The target was the plasmid partitioning protein ParA from Pseudomonas.

Target sequence: MDTFLLSGGNVLVRLEPSAGTIFNRNIFAVSMAGEVLWQIDESSHGTQADKPFMSLYRDENDQVVVGCWNGVTYAVDVENGKIRVIQFDR

Starting binder sequence: SSELTIPVRAESKQIALLFLKAAVIAANYIGEKNRARGAQIALDFLKSVDLKKGEKAYKKEKYIDDDGDDVEVEVFIERKKNGNYDITIIIRKN

In silico complex, binder last:
């Protein structure tokens, strides 16, 4: 499980999928009040069904970034959980 | 049988508590009751301990889940010499 503290006190959490399950939307924003603010968008790239997010970090440009098992890296909009491509893996 | 391992790393007790609370909330949101309960057990255990730097704490709890299966939760808490918290939650369902 990766967890990430945002400057406003909200928490991003990445849950590792349970063995034998498909769980691609595996990142959540949780408020200081204990509410789920959003669940991350699913990646639309690649052909495999099982493509959860495998990493969650802040890059050199201070963007919140997620890596997907499909080899694509996304920036995450911390306000709504929408993703945009920033790198395709080779 | 199944096993789920949940590592949590934080720079302080307060941050570790926030991370465990977020894990409980997210697990409940997706209906993973044993994950949520395992994270809750760890949250309550961390609240109950007062670790000095370099100290460790351990707890094991057993219960029967909604499927009627035996579940064992182990919680390992280490407070590193630098003050950081490393927490490991192991949830085993038989």

All structures and outcomes below were computed with a structural model, and although plausible, none was verified by measurement.

The first variant made the change Y29->L in the binder's first helix, where the tyrosine lay against target F28 and V36. Predicted binding was reduced. The model could not place this variant reliably, so its contacts were unknown. Leucine may have covered these two hydrophobic side chains less well than a broad aromatic ring.

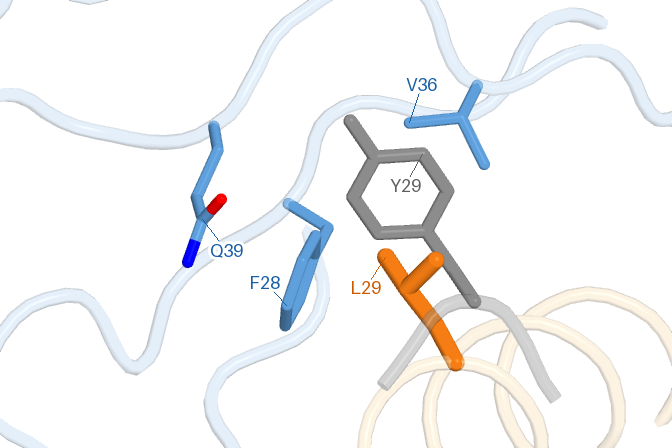
Y29->L beside target F28, V36 and Q39, with the old side chain in gray, the new one in orange and target residues in blue. Here and below, any dashes link polar atoms that lie close in one sampled model; some don't hold up in repeat predictions, and the text doesn't count them.

Y29->V put a short, branched side chain in place of the same ring over target F28 and V36. It was inferior to the starting design by the score. Again the placement was uncertain. Valine has less reach than leucine and is less suited to a helix, and either could have contributed.

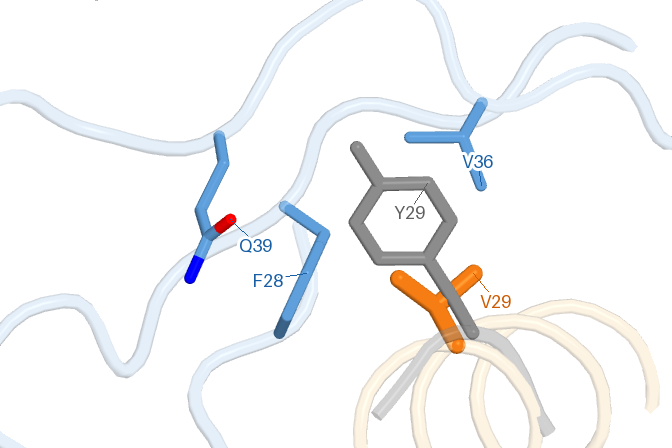
Y29->V with target F28, V36 and Q39.

In the binder's first strand, V8->A trimmed a side chain that rested on target M1. Predicted binding was essentially unchanged, and the starting design was kept. The alanine only grazed M1, suggesting that this contact with the end of the target chain was worth little.

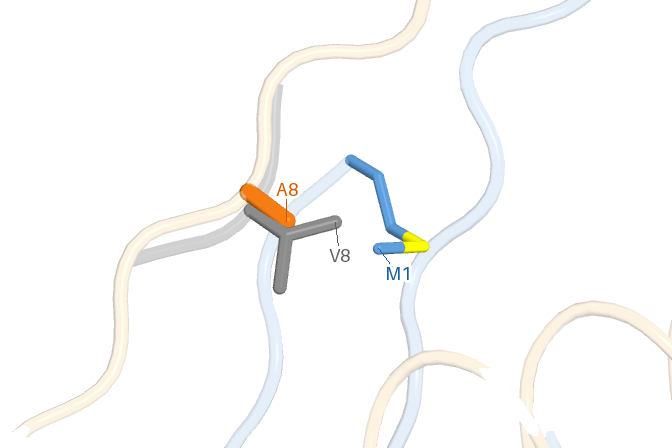
V8->A next to target M1.

F19->V/A22->F/I25->Y altered the first helix. Binder F19 had touched target T3, L5 and V11, A22 had touched V11 and V30, and I25 had touched V30 and G34. The calculation strongly disfavored the combination. No dependable pose emerged. Aromatic rings at 22 and 25 might have crowded the surface around target V30, but the effects of the individual changes could not be separated here.

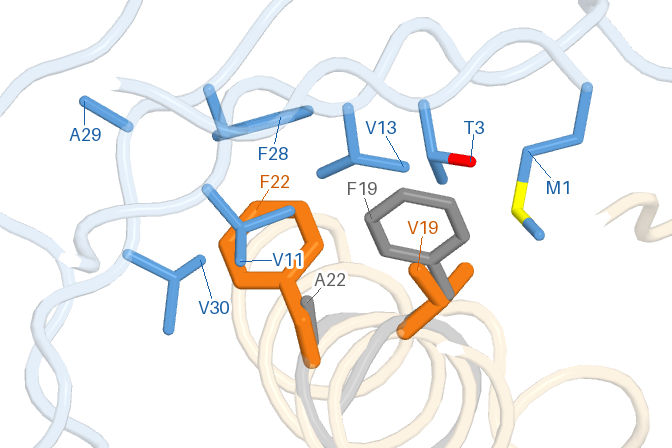
A22->F and F19->V laid onto the earlier design's pose, with target residues including T3, V11, V13 and V30.

R35->N shortened a residue in the binder's second helix that lay along target L15 and hydrogen-bonded to the backbone of target E16. Predicted binding was greatly reduced. The model did not settle on a trustworthy complex. Arginine offers a long nonpolar stem with hydrogen-bond donors at its tip, and asparagine was probably too short to fill both roles.

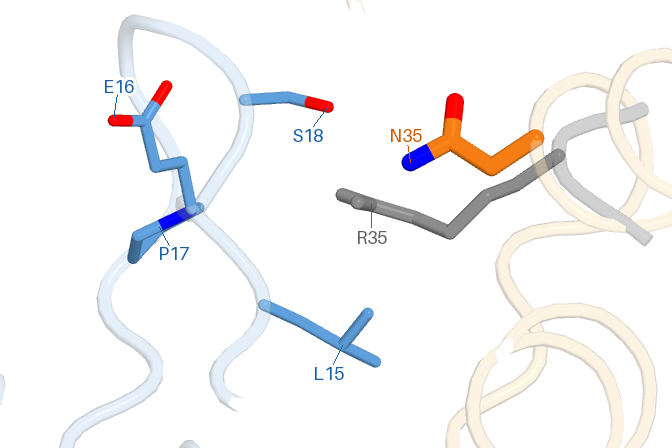
R35->N beside target L15, E16, P17 and S18.

F19->V was then made alone, removing the ring that contacted target T3, L5 and V11. This variant was superior by the score and became the best design so far. The binder shifted, and V19 met target F4. In the binder's first strand, T5 formed a backbone-to-backbone hydrogen bond with target D2, I6 moved from target M1 to F4, and P7 reached M1. Binder A23 lost target M1, and A26 lost target F28. The smaller side chain seemed to let the target's N-terminal segment sit differently against the binder. The result also pointed to the changes at 22 or 25 as the likely trouble in the earlier triple variant.

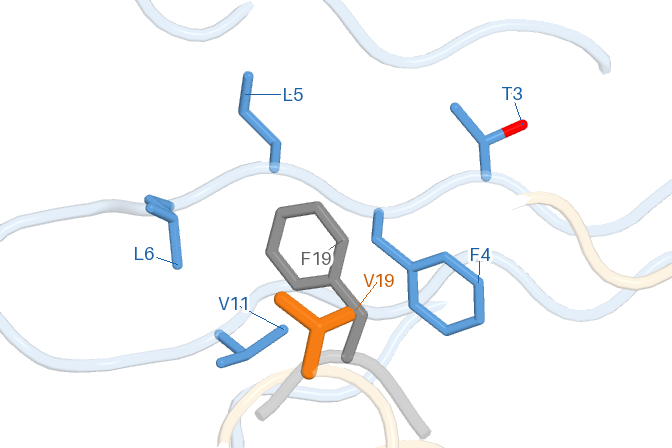
F19->V among target T3, F4, L5, L6 and V11.

With V19 in place, E32->D shortened a binder loop residue that hydrogen-bonded to target S18. Predicted binding was much improved, and the change was carried forward. D32 only brushed S18, while binder I6 gained contact with target D2 and binder A26 with target L15. The shorter side chain may have let the neighboring helix settle better, though these contacts did not fully explain so large a gain.

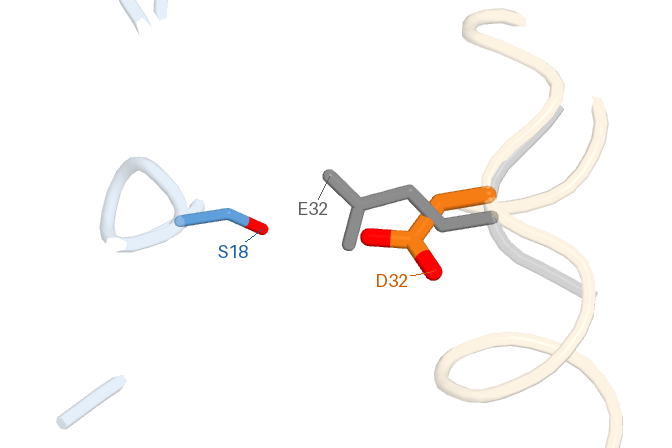
E32->D near target S18.

I25->A removed most of a first-helix side chain that covered target V30 and G34. The variant was about level with the best design so far by the score and was not kept. A25 made only faint contact with target V30, G34 and V36, but binder K21 gained a hydrogen bond to the backbone of target M32, which may have offset the lost packing.

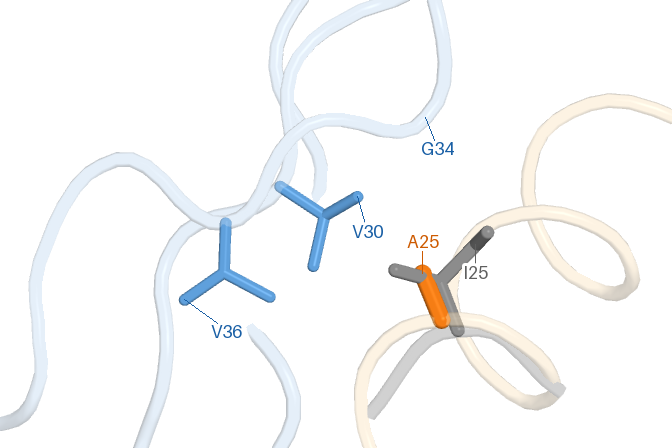
I25->A facing target V30, G34 and V36.

L4->H placed a polar ring in the binder's first strand, where leucine had skimmed target D2 and E16. The calculation showed no clear preference, so L4 stayed. The histidine hydrogen-bonded to D2 and leaned on E16. Such polar contacts compete with water, which could explain why they brought no net benefit.

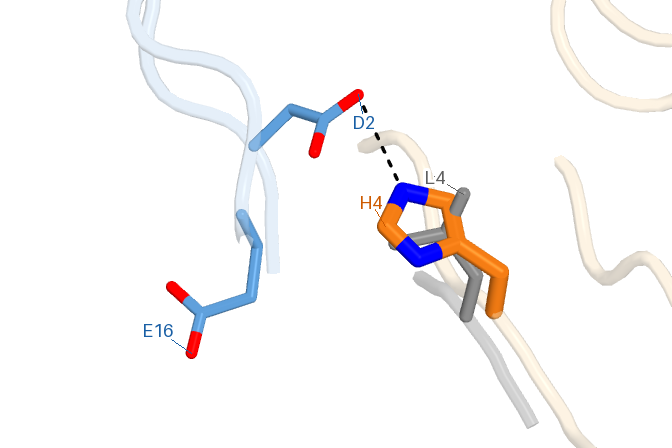
L4->H with target D2 and E16.

Further along that strand, I6->K introduced a charge where isoleucine had been in contact with target D2 and F4. The change was expected to reduce affinity sharply. K6 lay against target M1 instead, and binder T5 lost both its contact with M1 and its backbone hydrogen bond to target D2. A branched hydrophobic residue suits both a strand and a phenylalanine neighbor, so lysine probably loosened the strand's hold on F4.

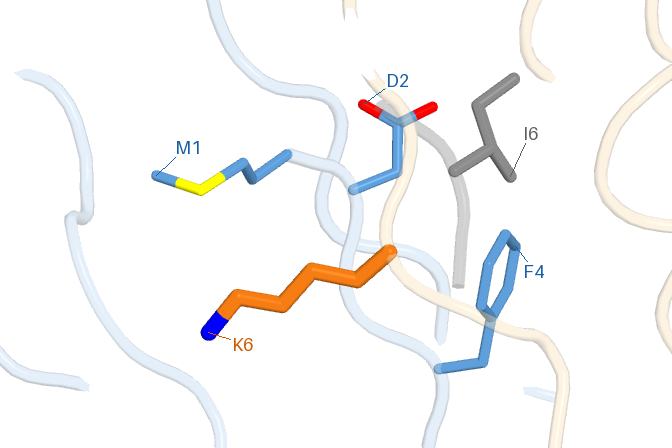
I6->K with target M1, D2 and F4.

S1->V changed the binder's first residue, which had no persistent contact with the target. The variant was far inferior by the score. Valine made no lasting contact either, so the interface offered no explanation.

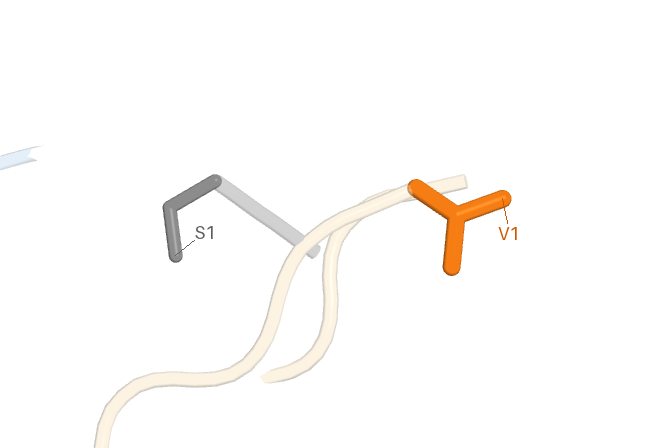
S1->V, with the old binder laid onto the new pose and no target residue near enough to draw.

The next variant was R9->L/A23->T/I30->V. Binder R9, in the first strand, had no regular target partner. In the first helix, A23 touched target F4, and I30 touched target L15, F23 and F28. The calculation favored this variant, which became the best design so far. L9 lightly touched target F4, T23 lightly touched target V13 and L15, and binder V30 kept F23 and F28 but left L15. Binder I15 gained target F4 and L6, and A26 regained target F28. Meanwhile, binder T5 lost target M1 and its hydrogen bond to D2, and I6 also lost D2. Better hydrophobic packing along the helix apparently outweighed the strand's losses, although no single change could be credited.

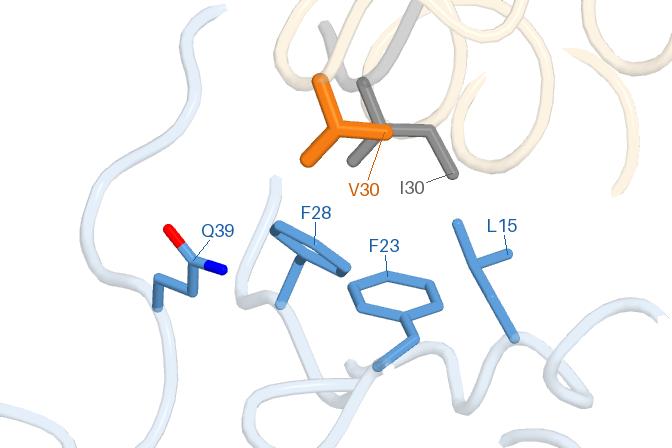
I30->V with target L15, F23, F28 and Q39.

On that new background, I15->L/L18->V/V19->M reshaped the early part of the first helix. Binder I15 had contacted target F4 and L6, L18 had contacted target M32, and V19 had contacted target F4. Predicted binding was greatly reduced. Binder L15 had no stable partner, V18 still reached M32, and M19 met target T3 instead of F4. Binder A22 lost target V30, while A26 gained target L15. Withdrawal of the helix from F4 and L6 was a plausible cause. Like phenylalanine, methionine may have been too large at 19, but it was not tested alone.

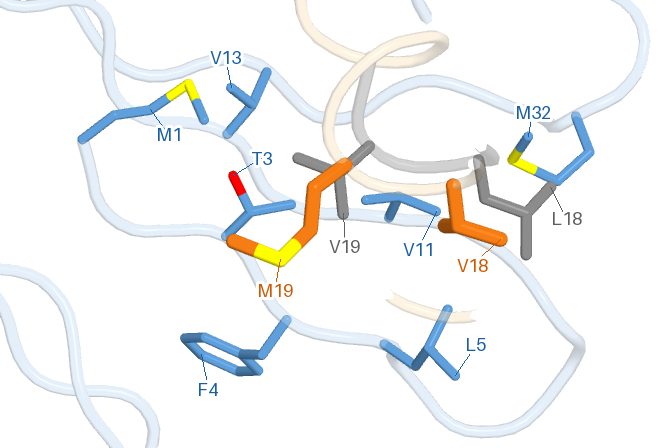
L18->V and V19->M with target residues including T3, F4 and M32.

Y29->L was tried again, now in the best design so far, where the tyrosine still sat on target F28 and V36. It was disfavored by the calculation. Leucine kept both partners, and binder T5 and I6 recovered their earlier contacts at the target's N-terminus, but binder I15 lost target F4 and I25 lost target V30. As with both earlier replacements at 29, the result suggested that a smaller aliphatic side chain seated the helix less well than tyrosine.

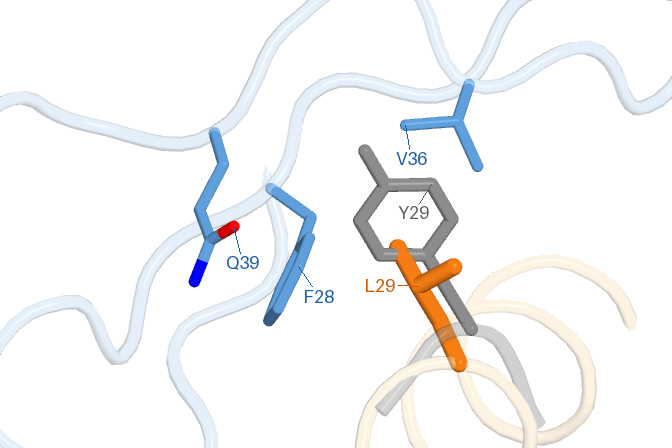
Y29->L against target F28, V36 and Q39.

P7->T/I25->A/R35->K spanned the binder's first strand and both helices. P7 had rested on target T3 and made a backbone hydrogen bond to it, I25 had covered target V30 and G34, and R35 had engaged target L15 and the E16 backbone. By the score, the variant was markedly inferior. T7 only grazed target D2, and A25 only grazed target V30, G34 and V36. K35 kept the bond to E16 but lost L15. Binder K21 bonded to the target M32 backbone, and A26 gained target L15. Because I25->A had been neutral on an earlier background, the changes at 7 and 35 were the likelier causes.

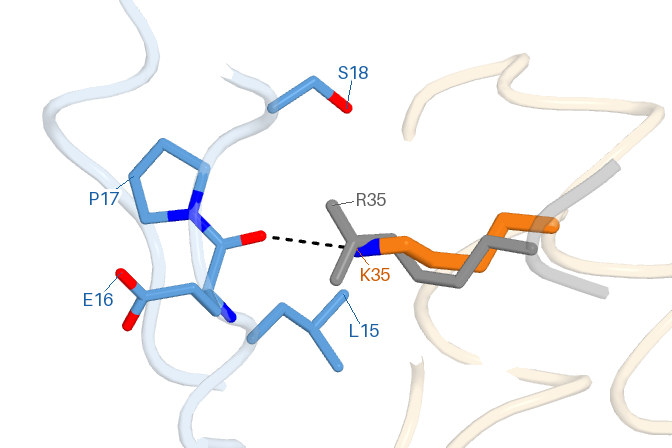
R35->K beside target L15, E16, P17 and S18.

A27->M enlarged a first-helix residue that was only just in contact with target L15. A large reduction in affinity was expected. The variant could not be positioned with confidence. There may have been no room for methionine, either against the target or within the binder's own fold.

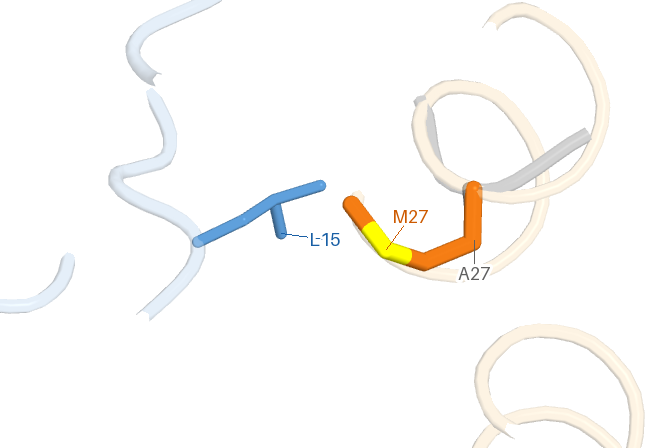
A27->M laid onto the earlier design's pose, near target L15.

R35->K, made alone, kept the positive charge at the position that lay along target L15 and bonded to the E16 backbone. The calculation strongly disfavored it. Lysine gave up both contacts and formed a salt bridge with target D2. Binder V8 gained target F4 as I15 lost it, and A26 gained target L15. Neither lysine variant kept the contact between position 35 and target L15, and asparagine had also fared poorly, so arginine's shape and reach probably mattered more than charge alone.

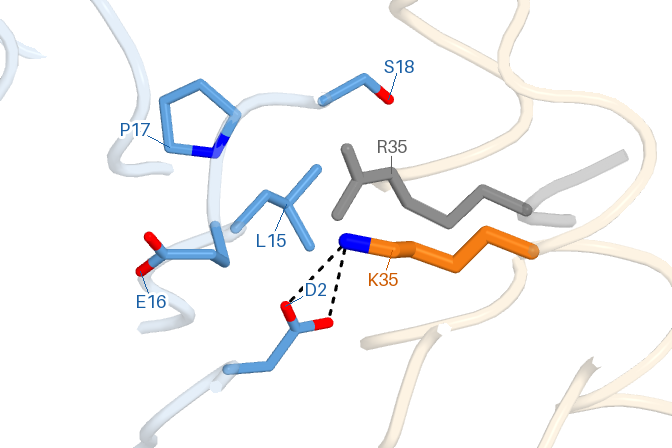
R35->K with target D2, L15, E16, P17 and S18.

The best design overall carried R9->L/F19->V/A23->T/I30->V/E32->D. It was far superior to the starting design by the score, and its interface was predicted with confidence.

Final binder sequence: SSELTIPVLAESKQIALLVLKATVIAANYVGDKNRARGAQIALDFLKSVDLKKGEKAYKKEKYIDDDGDDVEVEVFIERKKNGNYDITIIIRKN

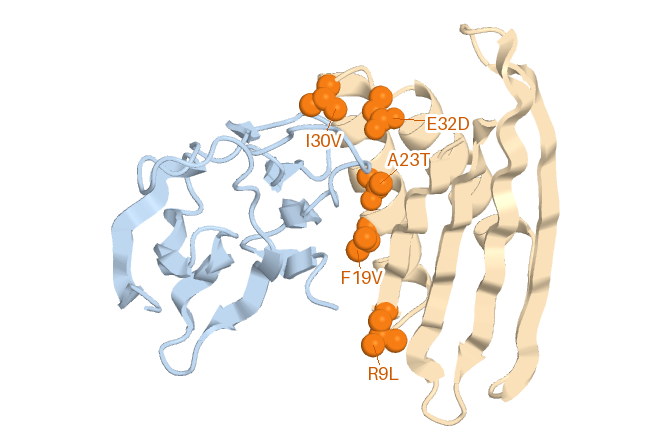
The whole final complex, with the target in pale blue, the binder in pale orange and side chains that differ from the start as orange spheres.

For this target, the predictions favored a binder helix with a hydrophobic face of well-matched side-chain sizes. At one end, binder I15 and V19 met target F4, with I15 also on target L6 and L18 on target M32. Valine was preferred to phenylalanine at 19. In the middle, the small binder residues A22 and A26 lay close to target V11, V30 and F28. At the other end, binder Y29 covered target F28 and V36, where its ring was preferred to leucine or valine, and binder V30 met target F23 and F28. Position 25 tolerated either isoleucine or alanine.

Outside that helix, the predictions favored arginine at binder position 35 against target L15 and the E16 backbone, aspartate over glutamate at 32, and isoleucine over lysine at 6. Binder P7 held target T3, although its contribution was never isolated. The calculations argued against replacing Y29 or R35, putting methionine at 27 or valine at 1 and, less certainly, adding bulk around 22. A new hydrogen bond or salt bridge was not enough to improve predicted binding, which seemed to depend more on how the helix fitted the target's hydrophobic surface.